A binder at this site on ketohydroxyglutarate aldolase from Alcaligenaceae has a mixed chemical problem to solve. It must pair with an extended stretch of backbone, cover a patch of leucine and valine side chains, and accommodate the charged residues nearby. Covering hydrocarbon is generally favorable, but polar groups that lose their water need new partners.

The target sequence is: MSNIQLTLSVEESYMGRYAEVVENCRRAGMLVERQLVTVGVITGTIDTSKVQALSHIAGVRNVEPSRTNRCLGVPPSQ

The starting design, an 86-residue minibinder, is: DLTKEIYIRLYGVTAKEEAEAFEKIKGILDDFGLAYILESQPLGEDALFHVDFLEPEKVSLKTQEEIAAEVRKKVNKPMAIAIVNN

Structure prediction before any mutation:
């Protein structure tokens, strides 16, 4: 049991149909959090059992677990 | 509701090149003196970087554009940049 956060890339040939790719991800069970059309990325969460189905959606190129190298920057004059 | 973010996608980078770009982007952000979270992850053959500004009321669109220009200048990889300026 679990949801997983994913970052998907959209194939360049499907960028003219980006909104259709997003909607198909939603129909597959993805809760879409960010639609980043300029960089060709969709982010969101989905039940782990449904992750594999996303890779079969036309126009989805990569399906990656969201994982981060992270740093916090704080200005010195705070 | 108020959000200011930058996403940077670098095309054709290795894990080592992602780490090198991370340090360059961090240096650029530190020079602007803003509070932020910087994250990166692999994306197939590419890397995705995410900047979330923690004090969005202090960040103008012009500042985000200046940061993007510095990234394009200093990170020598093909890239796309998206600015979120809510």

Every structure and outcome here is a computational prediction, untested by experiment.

Initially, the binder's second strand makes backbone hydrogen bonds with the target's Asn69, Cys71 and Gly73, while its other strands cover the target's Leu36, Val39 and Val41. Each candidate is compared with the parent sequence, the best design so far, and only an improvement is carried forward.

The first candidate combines Phe22→Gln and Ala82→Tyr. Phe22, in the binder's first helix, rests against the target's Asn69, Arg70 and Cys71, while Ala82, on the fourth strand, grazes the target's Thr38 and Val39. The result is a predicted loss. Tyr82 reaches the target's Leu36 and Thr38, but Gln22 keeps little of the ring's packing. That lost packing may be the cause, although either substitution could be responsible.

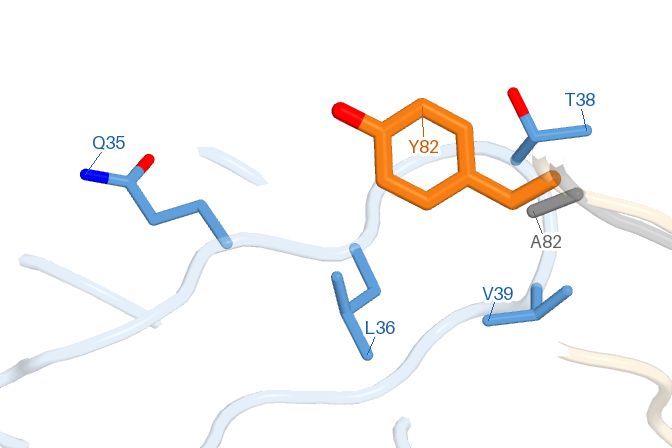
Ala82→Tyr near the target's Leu36, Thr38 and Val39, with the old side chain gray, the new one orange and target residues blue. Each close-up shows one of several predicted models, with close polar atoms joined by dashes; some don't hold up in repeat predictions, and the text doesn't count them.

Glu55→Asp shortens a binder loop residue that only brushes the target's Gln78. The prediction is essentially unchanged, and the parent sequence stays. Asp55 has no lasting contact with the target, which suggests that the original touch contributes little.

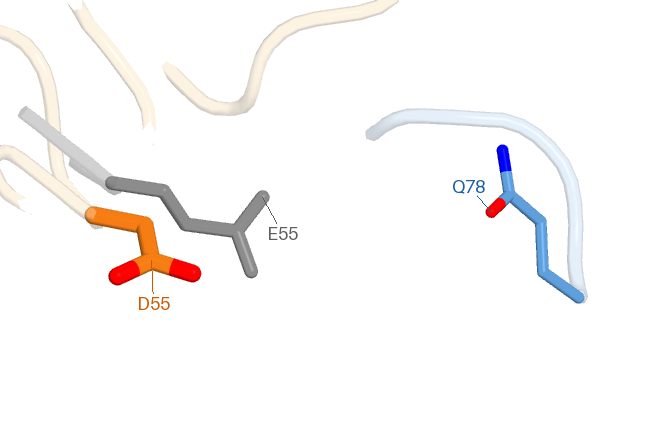
Glu55→Asp beside the target's Gln78.

Leu43→Tyr replaces a second-strand side chain that lies against the target's Ser9. By the model, this candidate is less likely to bind. It cannot be placed reliably on the target, so its contacts are unknown; the larger, stiffer ring may be hard to accommodate here.

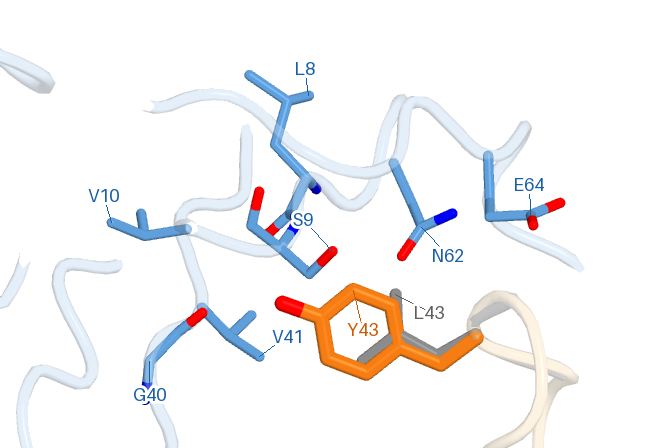
Leu43→Tyr laid onto the parent sequence's pose, near the target's Ser9, Val41 and Glu64.

Glu39→Leu and Leu43→Ala both alter the second strand, where Glu39 forms a salt bridge with the target's Arg70 and Leu43 meets the target's Ser9. Predicted binding holds about level. Leu39 trades the salt bridge for packing against the target's Arg67 and Arg70, Ala43 makes only faint contact, and the binder's Arg9 gains hydrogen bonds to target backbone. The gains and losses plausibly cancel.

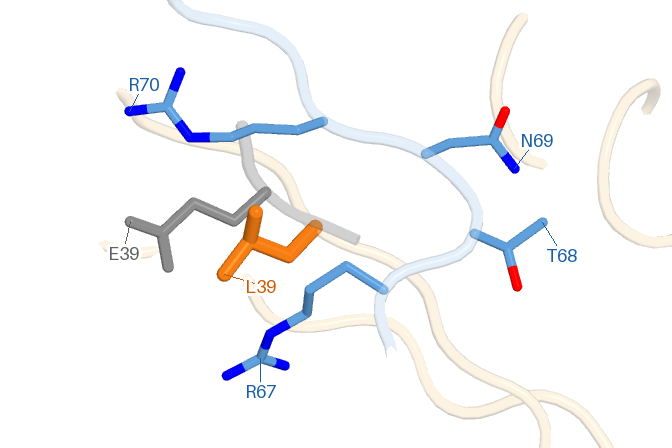
Glu39→Leu with the target's Arg67 through Arg70.

On the first strand, Tyr7→Met accompanies Arg9→His. Tyr7 covers the target's Leu36, while Arg9 lies on the target's Val39 and hydrogen-bonds to its backbone. The model sees no clear difference. Met7 covers both of those target residues, and His9 keeps the packing and the hydrogen bond, so the new side chains appear to do much the same jobs.

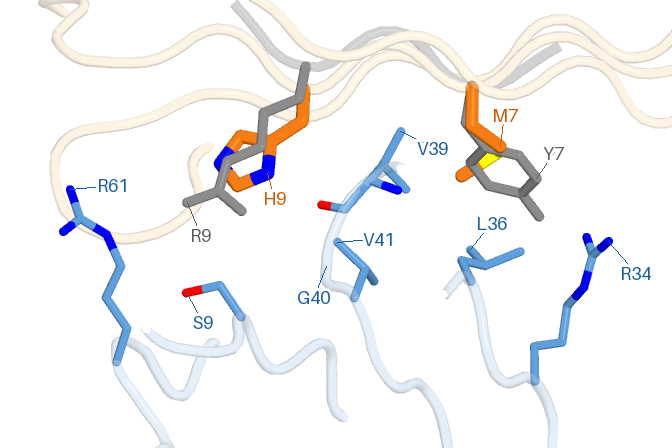
Tyr7→Met and Arg9→His near the target's Leu36, Val39 and Arg61.

Another candidate pairs Arg9→Gly with Leu48→Thr. Arg9 engages the target's Val39, and Leu48, on the third strand, sits against the target's Val41. A predicted loss follows, with no dependable placement of the binder. Glycine removes a side chain and tends to loosen a strand, while threonine offers less hydrocarbon than leucine. Either could undermine coverage of the valine patch.

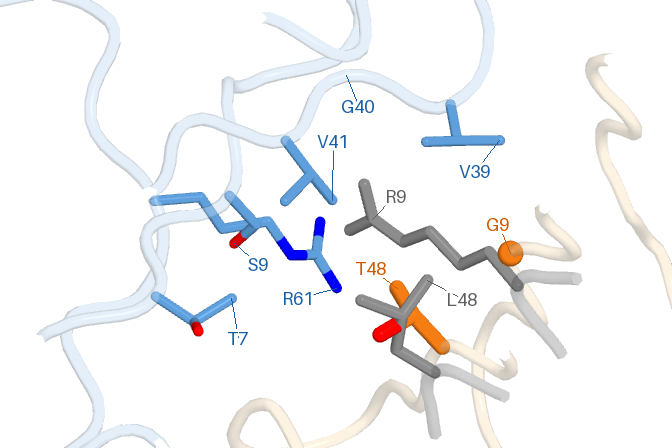
Arg9→Gly and Leu48→Thr opposite the target's Val39, Gly40 and Val41.

Phe22→Tyr and Leu43→Phe enlarge the residues that touch the target's Asn69 to Cys71 stretch and its Ser9, respectively. The model rates this pair less likely to bind. Tyr22 hydrogen-bonds to the target's Cys71 backbone and Phe43 touches more of the target, yet the binder's Gln41 and Gly44 lose their hydrogen bonds to the target's Thr7 and Glu64. A ring at position 43 may displace its neighbors, which would also fit the earlier tyrosine, though Tyr22 could share the blame.

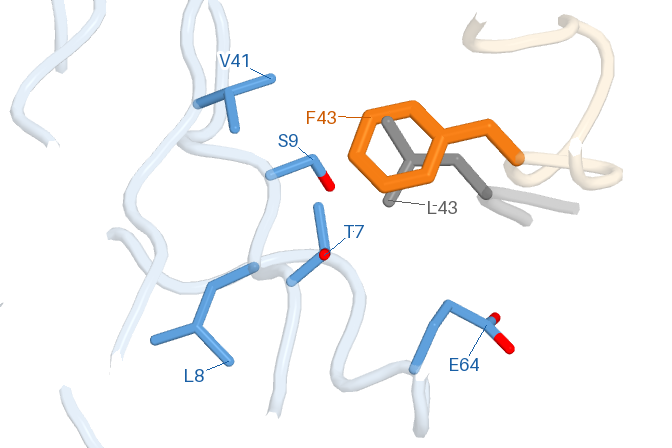
Leu43→Phe among the target's Thr7, Ser9, Val41 and Glu64.

Gln41→Tyr and Pro42→Tyr change adjacent second-strand positions. Gln41 hydrogen-bonds to the target's Thr7 and the backbone of its Pro65, whereas Pro42 hardly reaches the target's Glu64. The predicted outcome is neutral. Tyr41 lies along the target's Glu64, Ser66 and Arg67, and Tyr42 stays peripheral. Hydrogen bonds disappear at binder positions 41 and 44 but appear at 9 and 40, apparently an even exchange.

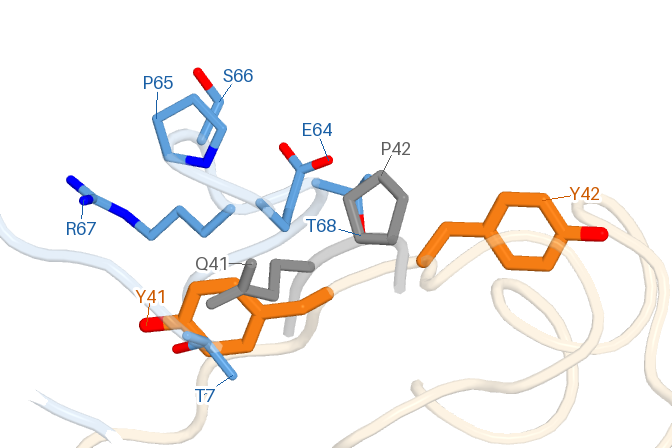
Gln41→Tyr and Pro42→Tyr beside the target's Thr7 and Glu64 through Thr68.

Ala82→Gln lengthens the fourth-strand residue that skims the target's Thr38 and Val39. This brings a predicted gain, and the candidate becomes the parent sequence. Gln82 packs against the target's Leu36 and Thr38 and hydrogen-bonds to the backbone of its Val37, Thr38 and Val39. Glutamine probably helps by spanning the gap and offering an amide, which can both donate and accept hydrogen bonds. The earlier Tyr82 has similar packing without these bonds.

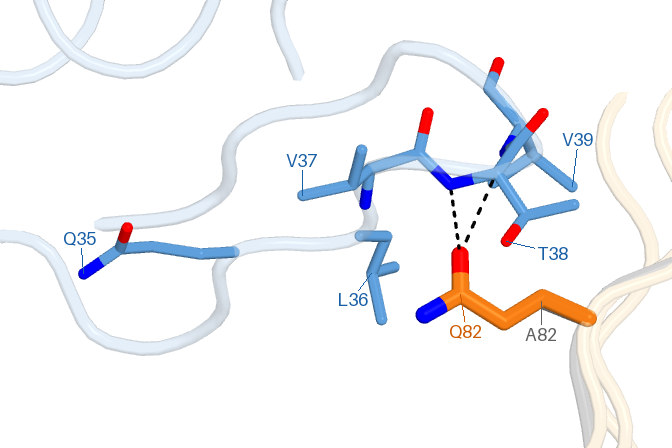
Ala82→Gln next to the target's Gln35 through Val39.

Tyr7→Arg comes together with Gly44→Tyr. In the current parent sequence, Tyr7 hydrogen-bonds to the target's Arg34 and covers its Leu36 and Val39, while the backbone of loop residue Gly44 bonds to the target's Glu64. The predicted loss is large, and the model finds no trustworthy binding arrangement. Arg7 would put positive charge beside a target arginine and a nonpolar patch, and Tyr44 might distort the loop, but their shares cannot be separated here.

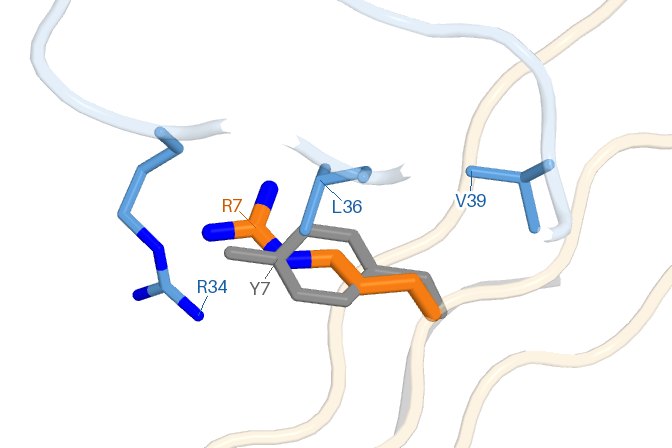
Tyr7→Arg with the target's Arg34, Leu36 and Val39.

The next candidate carries Tyr7→Phe and Met79→Arg. Tyr7 again starts out bonded to the target's Arg34, while Met79, on the fourth strand, has no stable target contact. By the model, binding becomes more likely, and both substitutions enter the parent sequence. Phe7 lies against the target's Arg34, Leu36 and Val39, whereas Arg79 finds no steady partner. The contacts point toward position 7, though this pair alone cannot establish that.

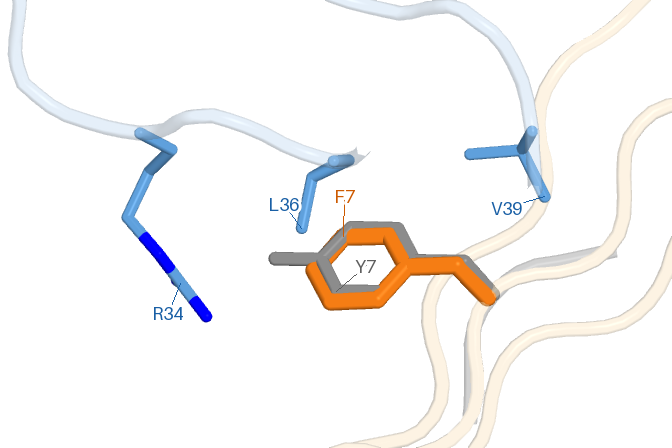
Tyr7→Phe with the target's Arg34, Leu36 and Val39.

Gly44→Tyr now appears alone, at the loop position whose backbone bonds to the target's Glu64. It gives a predicted loss. Tyr44 touches the target's Asn62, but the hydrogen bond is gone and the binder's Leu43 leaves the target's Ser9. Glycine can adopt backbone angles that are costly for other residues, and this loop may rely on that freedom.

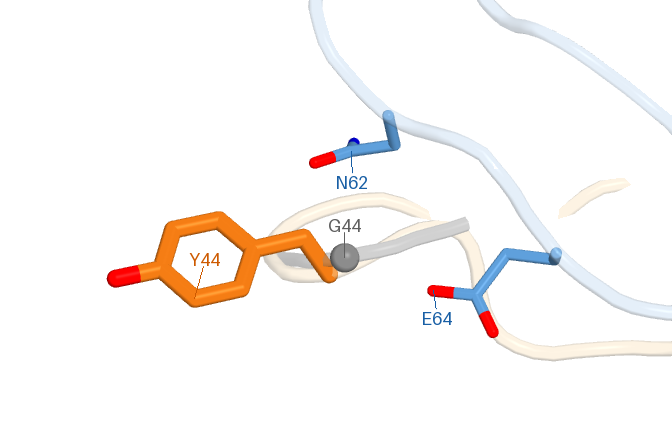
Gly44→Tyr near the target's Asn62 and Glu64.

Glu5→Tyr changes the first-strand residue that forms a salt bridge with the target's Arg34. This candidate is far less likely to bind, according to the model. Tyr5 makes only glancing contact with the arginine. With no other substitution involved, the result suggests that the charge pair is an important anchor that a neutral ring cannot replace.

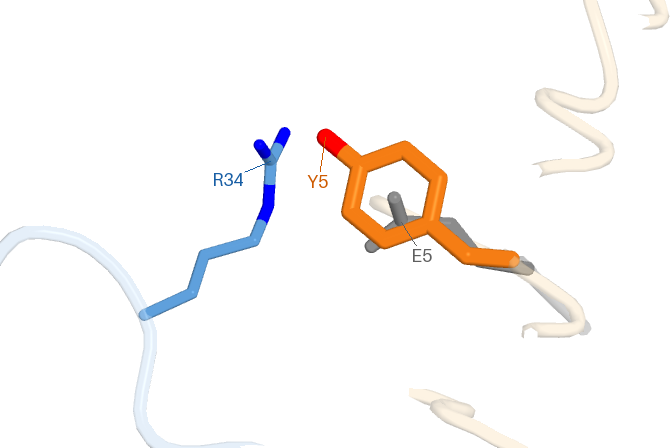
Glu5→Tyr beside the target's Arg34.

Tyr36→Phe is combined with Ala80→Tyr. Tyr36, on the second strand, pairs backbone to backbone with the target's Gly73, and Ala80, on the fourth, touches the target's Val39. The prediction stays about where it is, so neither is kept. Phe36 preserves the pairing, which needs no hydroxyl. Tyr80 adds a hydrogen bond to the target's Glu12 and packing against its Met15, and new salt bridges form elsewhere. The contacts do not explain why no gain results.

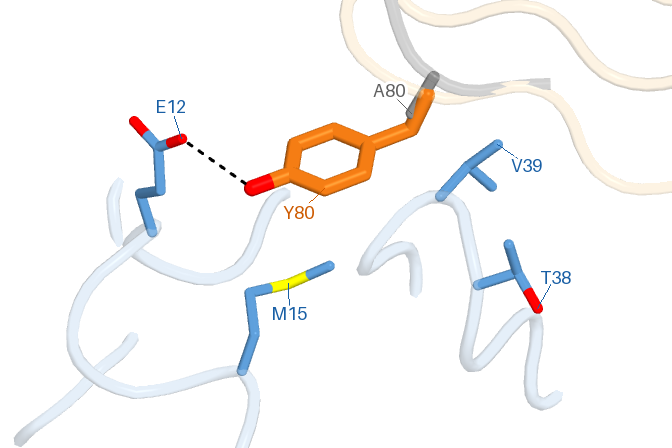
Ala80→Tyr near the target's Glu12, Met15 and Val39.

Phe7→Tyr returns a hydroxyl to the ring that covers the target's Arg34, Leu36 and Val39, leaving the binder's Arg79 in place. The reversal is a predicted loss, even though Tyr7 regains its hydrogen bond to that target arginine. This isolates a preference for phenylalanine over tyrosine. Perhaps the bond does not repay the cost of taking water away from the hydroxyl.

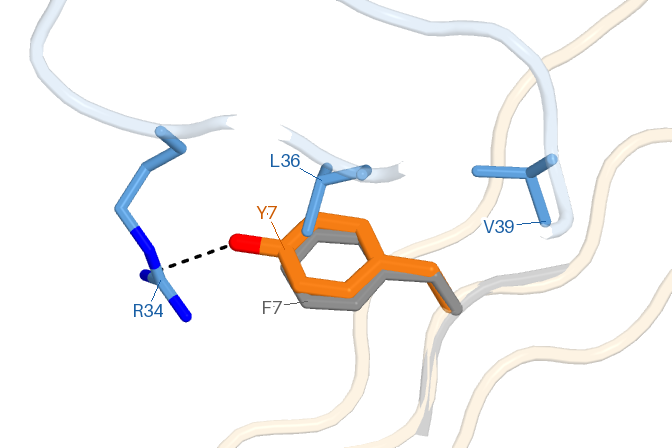
Phe7→Tyr with the target's Arg34, Leu36 and Val39.

Tyr11→Phe and Ala80→Tyr alter a first-strand residue lying against the target's Glu12 and the alanine over the target's Val39. Neither a gain nor a loss is predicted. Phe11 keeps its predecessor's contact, and Tyr80 again reaches the target's Glu12 and Met15. As before, a broader footprint at position 80 comes with no evident benefit.

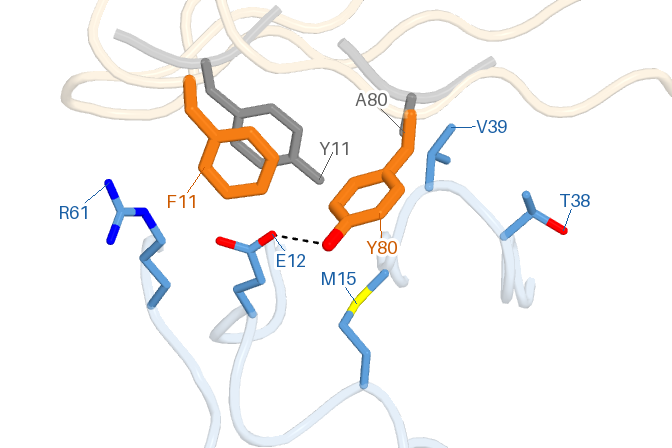
Tyr11→Phe and Ala80→Tyr near the target's Glu12, Met15 and Val39.

Tyr11→Phe is then paired with Ala21→Val. Tyr11 touches the target's Glu12, while Ala21, in the first helix, has no persistent target contact. The model predicts a gain, and both substitutions are kept. Phe11 retains the same packing and Val21 stays out of the interface. Elsewhere, the binder's Gln41 swaps its hydrogen bond to the target's Thr7 for one to the target's Arg67 backbone, and the binder's Glu45 settles against the target's Arg61. Valine might adjust the binder's internal packing, but neither substitution is tested alone and the contacts give no clear explanation.

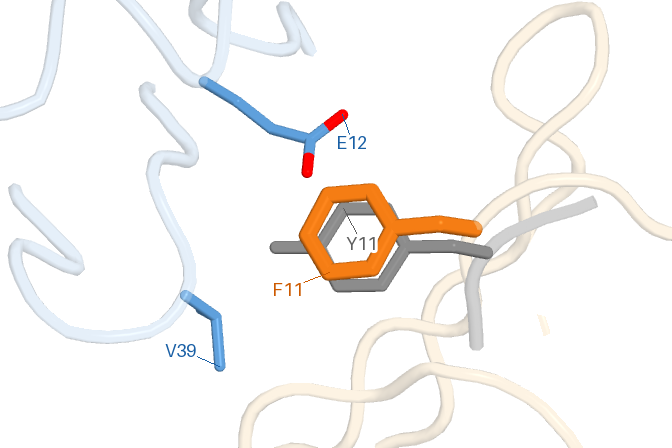
Tyr11→Phe beside the target's Glu12 and Val39.

This candidate is the best overall and, by the model, far more likely to bind than the starting design, with a confidently predicted interface. It carries Tyr7→Phe, Tyr11→Phe, Ala21→Val, Met79→Arg and Ala82→Gln.

Its sequence is: DLTKEIFIRLFGVTAKEEAEVFEKIKGILDDFGLAYILESQPLGEDALFHVDFLEPEKVSLKTQEEIAAEVRKKVNKPRAIQIVNN

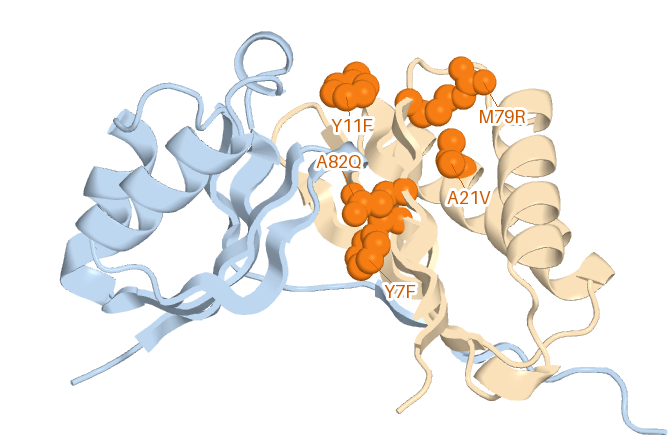
The final complex, with the target pale blue, the binder pale orange and the side chains that differ from the start as orange spheres.

For this target, the predictions favor a binder that closely matches the chemistry of the target's Arg34 to Val39 segment. The clearest preferences are glutamate at binder position 5 to pair with the arginine, phenylalanine rather than tyrosine at 7 to cover the nonpolar patch, and glutamine at 82 to bond with the backbone. On the other side of the site, glycine at binder position 44 preserves the hydrogen bond to the target's Glu64.

Binder positions 36, 38 and 40 supply the strand pairing, with Phe22 packed alongside, while Arg9 and Leu48 cover the target's Val39 and Val41. Position 9 seems to suit a side chain that can bond to target backbone, whether arginine or histidine. Paired substitutions suggest some latitude at 36, 39, 41, 42 and 80, and the individual value of Phe11, Val21 and Arg79 remains unresolved.

The predictions disfavor tyrosine at 5 or 44 and aromatic bulk at 43. With less certainty, because the evidence comes from pairs, they also argue against arginine at 7, more polar replacements for Phe22, and trimming positions 9 and 48 together. Added contacts look most promising where they leave the existing anchors undisturbed.